# Designing a minibinder against NapG

The target is the ferredoxin-type protein NapG from Escherichia coli.

Target sequence: SGVRLRPPGAINENAFASACVRCGQCVQACPYDTLKLATLASGLSAGTPYFVARDIPCEMCEDIPCAKVCPSGALDREIESIDDARMGLAVLVDQENCLNFQGLRCDVCYRECPKIDEAITLELERNTRTGKHARFLPTVHSDACTGCGKCEKVCVLEQPAIKVLPLSLAKGELGHHYRFGWLEGNNGKS

Starting binder: GLDKEKLREIFRKMREVLEKEGDSEEELEALEKLAELVEEGEEDEEFFRRFREVVEELGELLEKYDIEELHMLYYKMIVEVFSN

Backbone model:
């Protein structure tokens, strides 16, 4: 299971459920089966579209067919580029289990990012106090991350060490690195 | 459902860190509200709404700390509560 994310172009969550008319057109338009409709168990969110990155991440379609068909503006049809989507922000939520933080050489989240070297880099950390181990730490750059979820999907751990969170829960300012949350970009504005 | 024992351990660790720092009354108050919500335990839509409000407030308060353990515990809590 995983965190539920809105399709590209979604307005702020506080207004989304009110704006969405629950027509399902965005789900039908998605060519990759990424989007699903929330069931009645979701209360006020019932019938609204979402995806779970670990199941089927967003493919970042250039033509953004899901937003294009939205009749109400809950998904903003005026979004000009898929690169402007802010579905969420990838965060290294479990650094203790991430193979690279343990000194191994994993690059799967980095290699699979559609915005490689813009949204995600591998940063060299030299030995500090404890020995000879150099580490190559996955570091997310919030100004470029769209929240598509491919990094979470491909993480080799059973419980991914990198996860896409809604922006309201992923702290830090756009344009700063999100390896440790507040350590790499705490500014409160974007 | 929520893994309440894991959440209790996360809250305990966060409390310990905050108490050592001092001048953390607002953070500790927010943390206690979250702990009370977990123990009162009706995991319905209202619970998640209230939890999210308080955890967002806690997140803002935590911005002043440069403590890796505290940031990681915050995210572990978020994942535990909102991953389903």
């Amino acid at each position: 299971s995983g965190v539920r994310l809105r399709p590209p172009g979604a307005i702020n969550e506080n207004a989304f459920a009110s704006a969405c008319v629950r027509c399902g057109q965005c789900v039908q338009a998605c060519p990759y089966d990424t989007l699903k409709l929330a069931t009645l168990a979701s209360g006020l969110s019932a019938g609204t579209p979402y995806f779970v990155a670990r199941d089927i991440p967003c493919e970042m379609c250039e033509d953004i067919p899901c937003a294009k068909v939205c009749p109400s503006g809950a998904l903003d049809r005026e979004i000009e580029s898929i690169d402007d989507a802010r579905m969420g922000l990838a965060v290294l939520v479990d650094q203790e289990n991430c193979l690279n933080f343990q000194g191994l050489r994993c690059d799967v989240c980095y290699r699979e990012c559609p915005k490689i070297d813009e949204a995600i880099t591998l940063e060299l950390e030299r030995n500090t106090r404890t020995g000879k181990h150099a580490r190559f730490l996955p570091t997310v750059h919030s100004d470029a991350c769209t929240g598509c979820g491919k990094c979470e999907k491909v993480c080799v751990l059973e419980q991914p060490a990198i996860k896409v969170l809604p922006l309201s829960l992923a702290k830090g300012e756009l344009g700063h690195h999100y390896r440790f949350g507040w350590l790499e970009g705490n500014n409160g504005k974007s | 459902g929520l893994d309440k024992e894991k959440l209790r351990e996360i809250f305990r660790k966060m409390r310990e860190v905050l108490e050592k720092e001092g001048d953390s009354e607002e953070e500790l108050e927010a943390l206690e509200k979250l702990a009370e919500l977990v123990e009162e335990g009706e995991e319905d839509e209202e619970f998640f709404r209230r939890f999210r409000e308080v955890v967002e407030e806690l997140g803002e308060l935590l911005e002043k700390y440069d403590i890796e353990e505290l940031h990681m515990l915050y995210y572990k809590m978020i994942v535990e509560v909102f991953s389903n």

All structures and binding outcomes here are computational predictions, and none has been measured.

## Candidate 1: Arg52Ile

Arg52Ile, applied to helix 3 of the starting design, yields a looser predicted binder. Arginine hydrogen-bonds to target Ser168, whereas isoleucine only grazes target Leu169. Losing that polar link may explain the drop, and the starting design remains the incumbent.

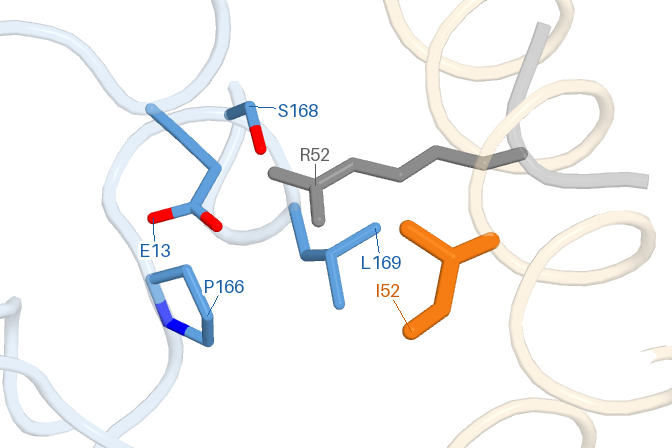
Arg52Ile near target Ser168 and Leu169, with the old side chain in gray, the new one in orange and target residues in blue. These views use one predicted model apiece and draw its polar contacts as dashes; the text goes by what most predictions agree on, which may be fewer bonds.

## Candidate 2: His71Trp

Against the incumbent, the His71Trp variant loses on predicted affinity. This helix 4 histidine hydrogen-bonds to the target's Phe180 backbone and rests against its Trp182 and Leu183. Tryptophan meets target Lys171 and His177 instead, and the binder shifts, suggesting that the larger ring fits the original site poorly.

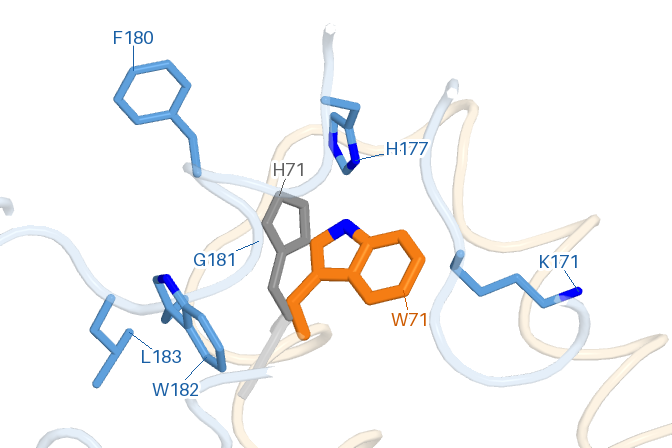
His71Trp with target Lys171, His177, Phe180, Trp182 and Leu183.

## Candidate 3: Glu68Ala

In mutant Glu68Ala, predicted binding is greatly diminished. The helix 4 glutamate lies against target Phe180, but with alanine the binder cannot be placed reliably, so contacts cannot explain the size of the loss.

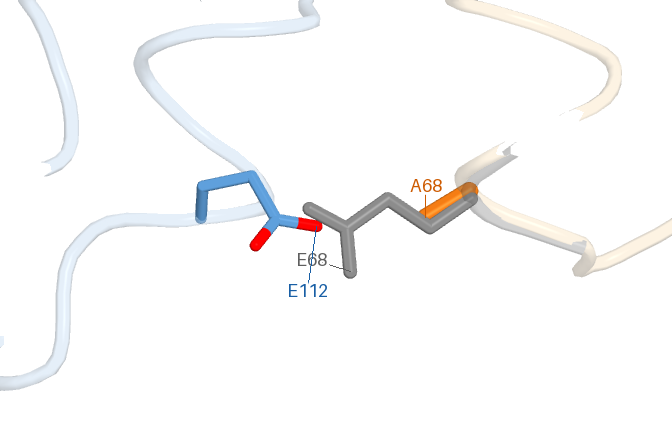
Glu68Ala with target Glu112, the old binder overlaid on the new pose.

## Candidate 4: Ser83Trp

Ser83Trp leaves modelled binding essentially unchanged. At the end of helix 4, serine uses its backbone to hydrogen-bond with target Ser1 and Gly2. Tryptophan exchanges those bonds for one to target Glu152, plus packing against target Gly2, Val3, Lys163 and Leu165. The trade appears even, and serine stays.

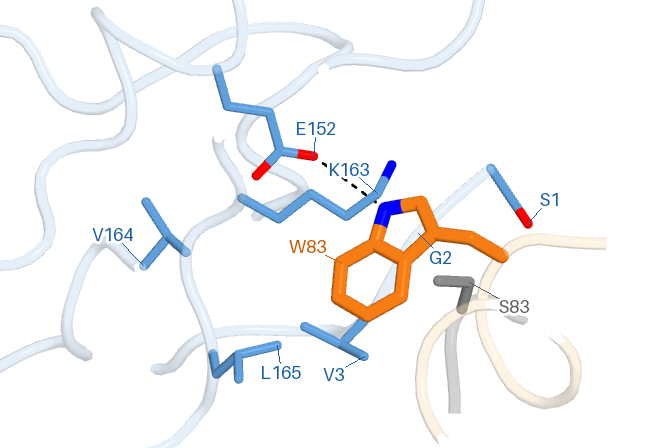
Ser83Trp among target Ser1, Gly2, Val3, Glu152, Lys163 and Leu165.

## Candidate 5: Ser83His

Applying Ser83His yields a far looser predicted binder. Where serine bonds to the start of the target chain, histidine leaves no trustworthy arrangement to inspect. Bulk alone is an unlikely cause, since the larger tryptophan is tolerated.

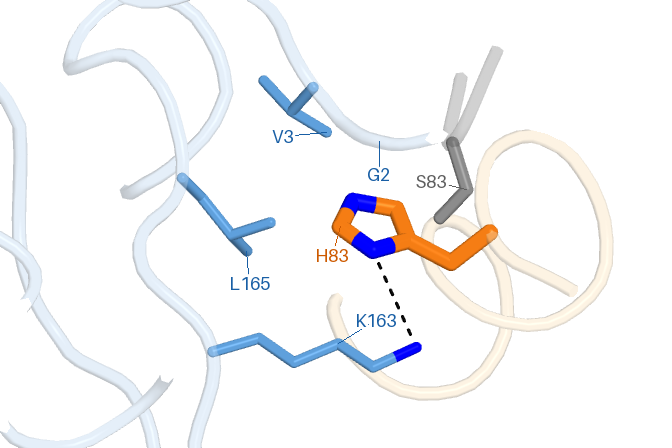
Ser83His with target Gly2, Val3, Lys163 and Leu165.

## Candidate 6: Ile78Val

Against the incumbent, Ile78Val wins on predicted affinity by a wide margin and is carried forward. Both side chains sit on target Leu165 and Leu169 from helix 4, so the new contacts arise elsewhere. Binder Arg52 and Val55 now pack against target Leu169, and binder Tyr75 hydrogen-bonds to the backbone of target Ala170. Trimming one carbon plausibly lets both helices settle more snugly around this hydrophobic patch.

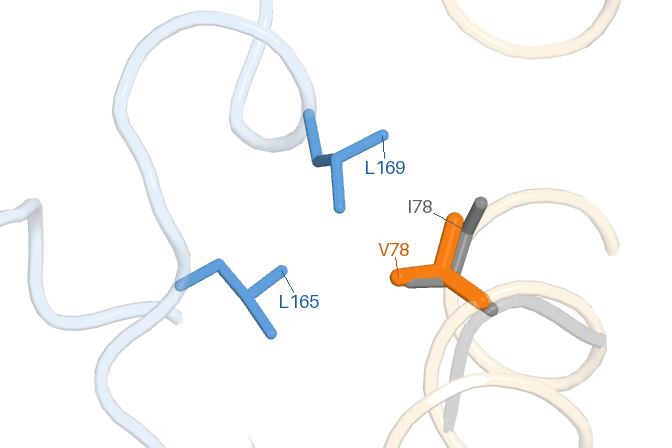
Ile78Val beside target Leu165 and Leu169.

## Candidate 7: Glu60Asp

With Glu60Asp, computed binding is preserved, and the incumbent stays. Its helix 3 glutamate has no consistent partner, while the shorter aspartate forms a salt bridge with target Lys171. Any benefit may be offset as binder Val55 loses target Leu169 and binder Glu63 approaches target Glu173, another negative charge.

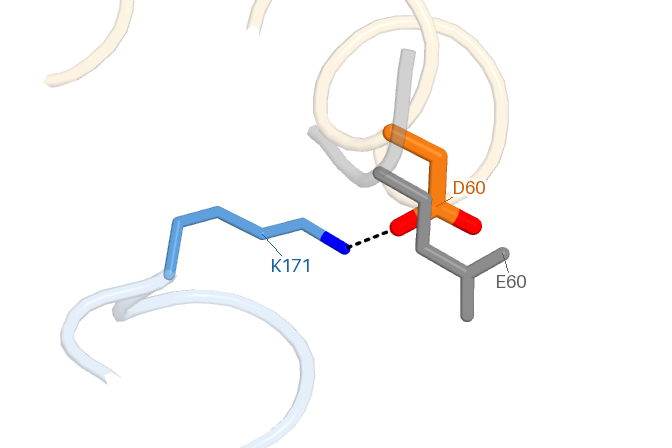
Glu60Asp with target Lys171.

## Candidate 8: Val55Ala, Glu60Asp, Met72Gln and Phe82Met

Together, Val55Ala, Glu60Asp, Met72Gln and Phe82Met slightly strengthen predicted binding, and all four join the incumbent. On helix 3, Ala55 only brushes target Leu169, which valine packs against, and position 60 has no stable contact before or after. On helix 4, Met82 takes over phenylalanine's contact with that same leucine.

Binder Gln72 keeps methionine's packing against target Gln95 and adds hydrogen bonds to the target backbone at Leu92 and Gln95. Elsewhere, binder Glu68 gains a hydrogen bond to target Gln95, while binder Arg52 and Glu56 lose theirs to target Ser168. An amide suits exposed backbone, but no single mutation can take the credit.

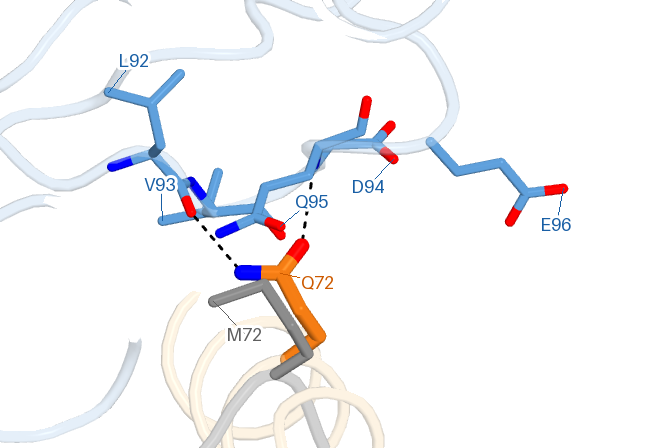
Met72Gln alongside target Leu92 through Glu96.

## Candidate 9: Met82Phe

The reversion Met82Phe yields a binder predicted to match the incumbent, so methionine stays. Either hydrophobic side chain covers target Leu169, which suggests that position 82 contributes little to the previous gain.

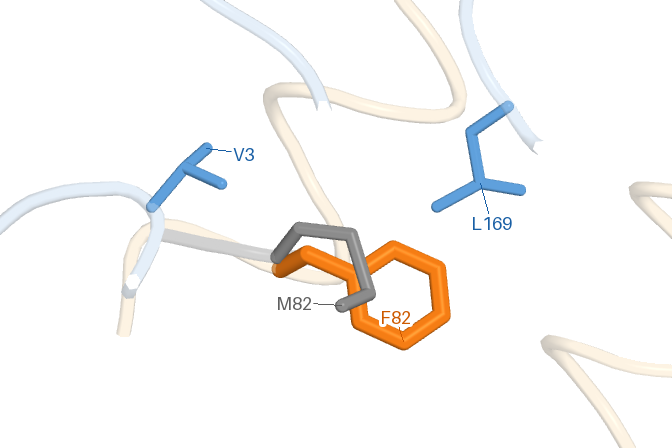
Met82Phe with target Val3 and Leu169.

## Candidate 10: Ser83Thr

The Ser83Thr variant loses to the incumbent on computed affinity. Threonine touches target Gly2 and Val3 but lacks serine's backbone hydrogen bonds, and binder Lys76 loses its salt bridge to target Glu96. Modest packing apparently cannot replace those polar links.

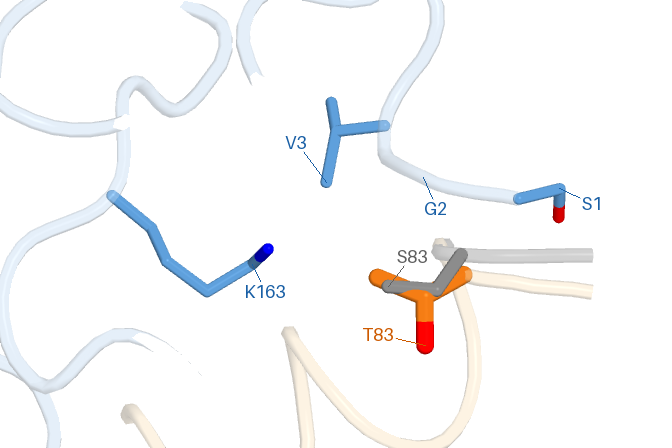
Ser83Thr near target Ser1, Gly2, Val3 and Lys163.

## Candidate 11: Val79Met

In mutant Val79Met, modelled binding is sharply diminished. The helix 4 valine nestles against target Val93 and Lys163, and methionine keeps both while reaching target Val3 and Leu165. The added contacts do not explain the loss, though a long, flexible side chain may fit poorly in a space suited to a compact one.

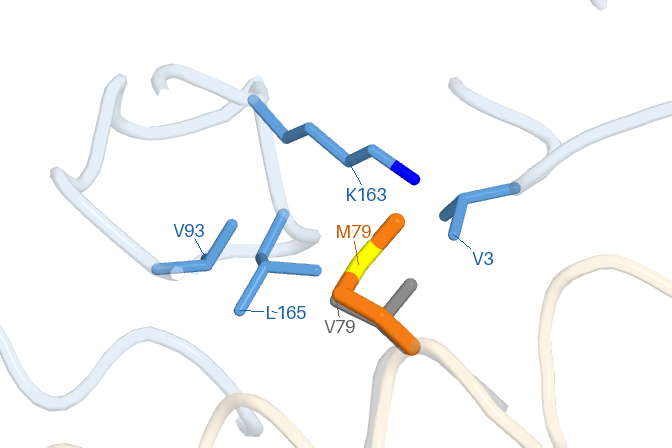
Val79Met among target Val3, Val93, Lys163 and Leu165.

## Candidate 12: Ser83Asp

Ser83Asp leaves predicted binding about the same and is not adopted. Serine's backbone bonds give way to a hydrogen bond with the target's Val3 backbone and a salt bridge with its Lys163. Like tryptophan, and unlike threonine, aspartate finds replacement polar partners, which may be why it breaks even.

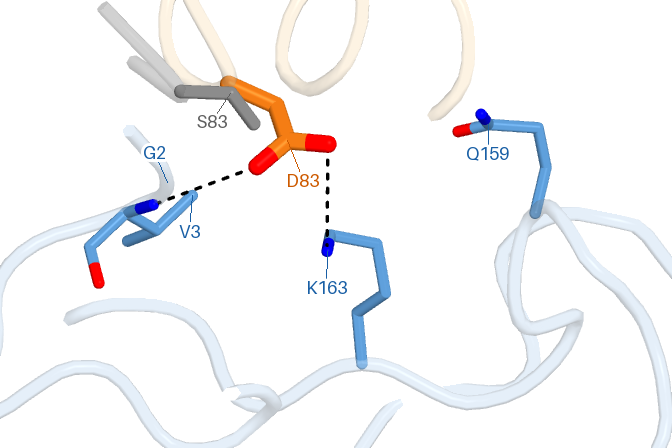
Ser83Asp with target Gly2, Val3, Gln159 and Lys163.

## Candidate 13: Tyr74Thr

Tyr74Thr, applied to helix 4, yields a much looser predicted binder. Tyrosine lies against target Lys171 and Leu174, while threonine makes no lasting contact, probably because it is too short to span the gap. Binder Glu68 also loses its hold on target Gln95.

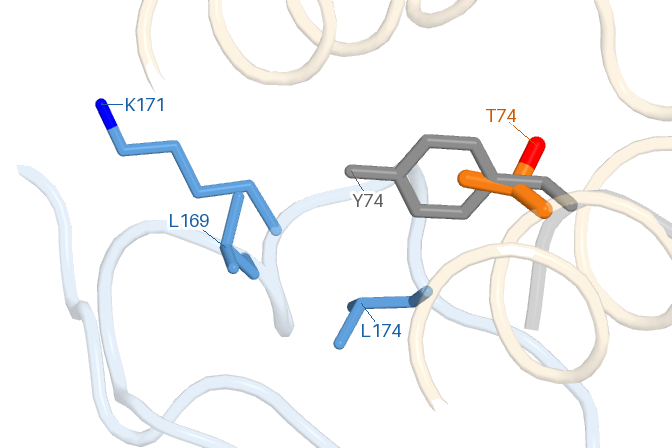
Tyr74Thr with target Leu169, Lys171 and Leu174.

## Candidate 14: Met82Gln

Against the incumbent, Met82Gln loses on expected affinity. Glutamine still touches target Leu169, but its polar amide is presumably a poorer partner for leucine than either methionine or phenylalanine.

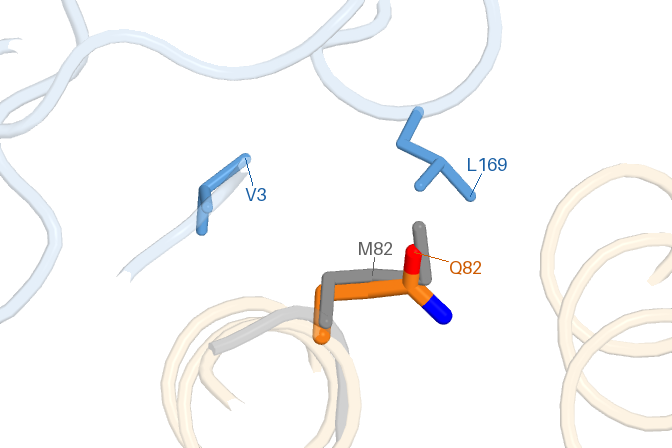
Met82Gln near target Val3 and Leu169.

## Candidate 15: Arg52Glu

With Arg52Glu, predicted binding is slightly enhanced, making this the new incumbent. Glutamate keeps arginine's packing against target Leu169 and restores the hydrogen bond to target Ser168 lost in candidate 8. Taken with the isoleucine result, this suggests that the bond matters more here than a positive charge.

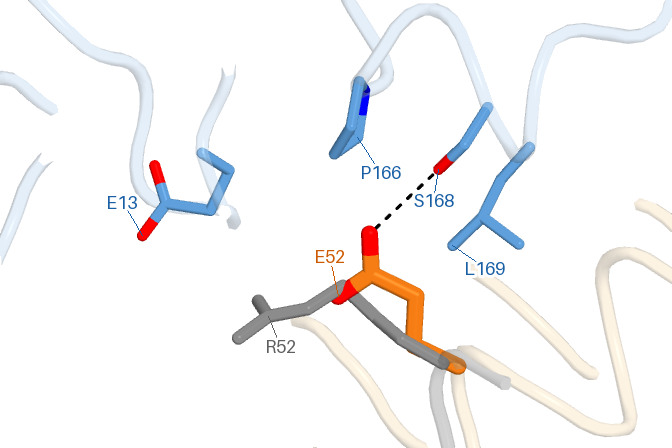
Arg52Glu with target Pro166, Ser168 and Leu169.

## Candidate 16: His71Arg

His71Arg probably weakens predicted binding, so histidine stays. The incumbent's histidine has no persistent contact, whereas arginine hydrogen-bonds to the target's Leu174 backbone and touches its Leu174 and Gly175. These contacts offer no clear reason for a loss.

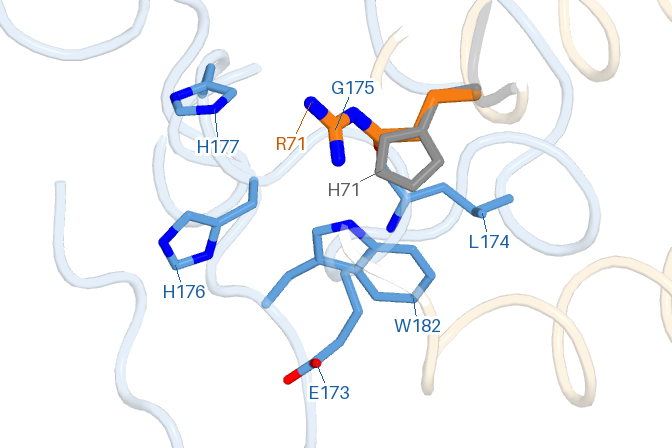
His71Arg beside target Glu173 through His177 and Trp182.

## What NapG wants from a binder

The best design is candidate 15, which is predicted to bind far better than the start. It carries Arg52Glu, Val55Ala, Glu60Asp, Met72Gln, Ile78Val and Phe82Met.

Final binder: GLDKEKLREIFRKMREVLEKEGDSEEELEALEKLAELVEEGEEDEEFFRRFEEVAEELGDLLEKYDIEELHQLYYKMVVEVMSN

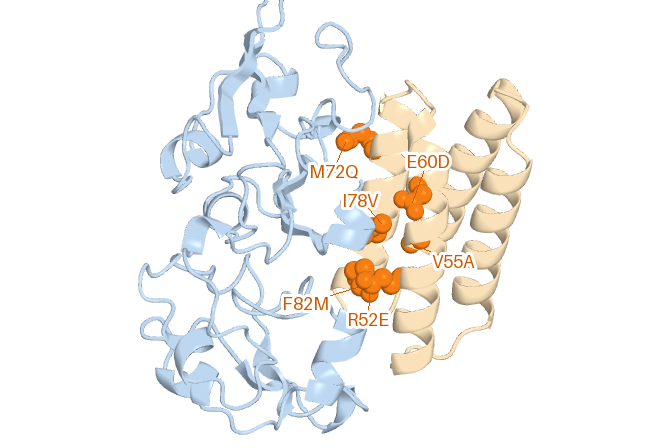
The final complex, with the target in pale blue, the binder in pale orange and the mutated side chains as orange spheres.

The predictions favor a closely fitted hydrophobic face on helix 4, laid over target Val91, Val93, Leu165 and Leu169. On the binder, that means compact valines at 78 and 79 and a nonpolar methionine or phenylalanine at 82. Binder Tyr75, never varied, sits in the same patch and hydrogen-bonds to the target's Ala170 backbone.

Around this core, the predictions favor polar partners. Binder Glu52 bonds to target Ser168, and binder Ser83 holds target Ser1 and Gly2, with tryptophan and aspartate tolerated in its place. The final model also pairs binder Gln72 with the target backbone, and binder Asp60 and Lys76 with target Lys171 and Glu96 respectively, though none of these has a benefit shown in isolation.

The predictions argue against lengthening binder Val79, shrinking Tyr74 to threonine or Glu68 to alanine, and replacing His71 with tryptophan or, probably, arginine. They also disfavor isoleucine at 52, glutamine at 82, and histidine or threonine at 83. Fit appears to matter more than reach, as the largest predicted gain comes from removing a single carbon.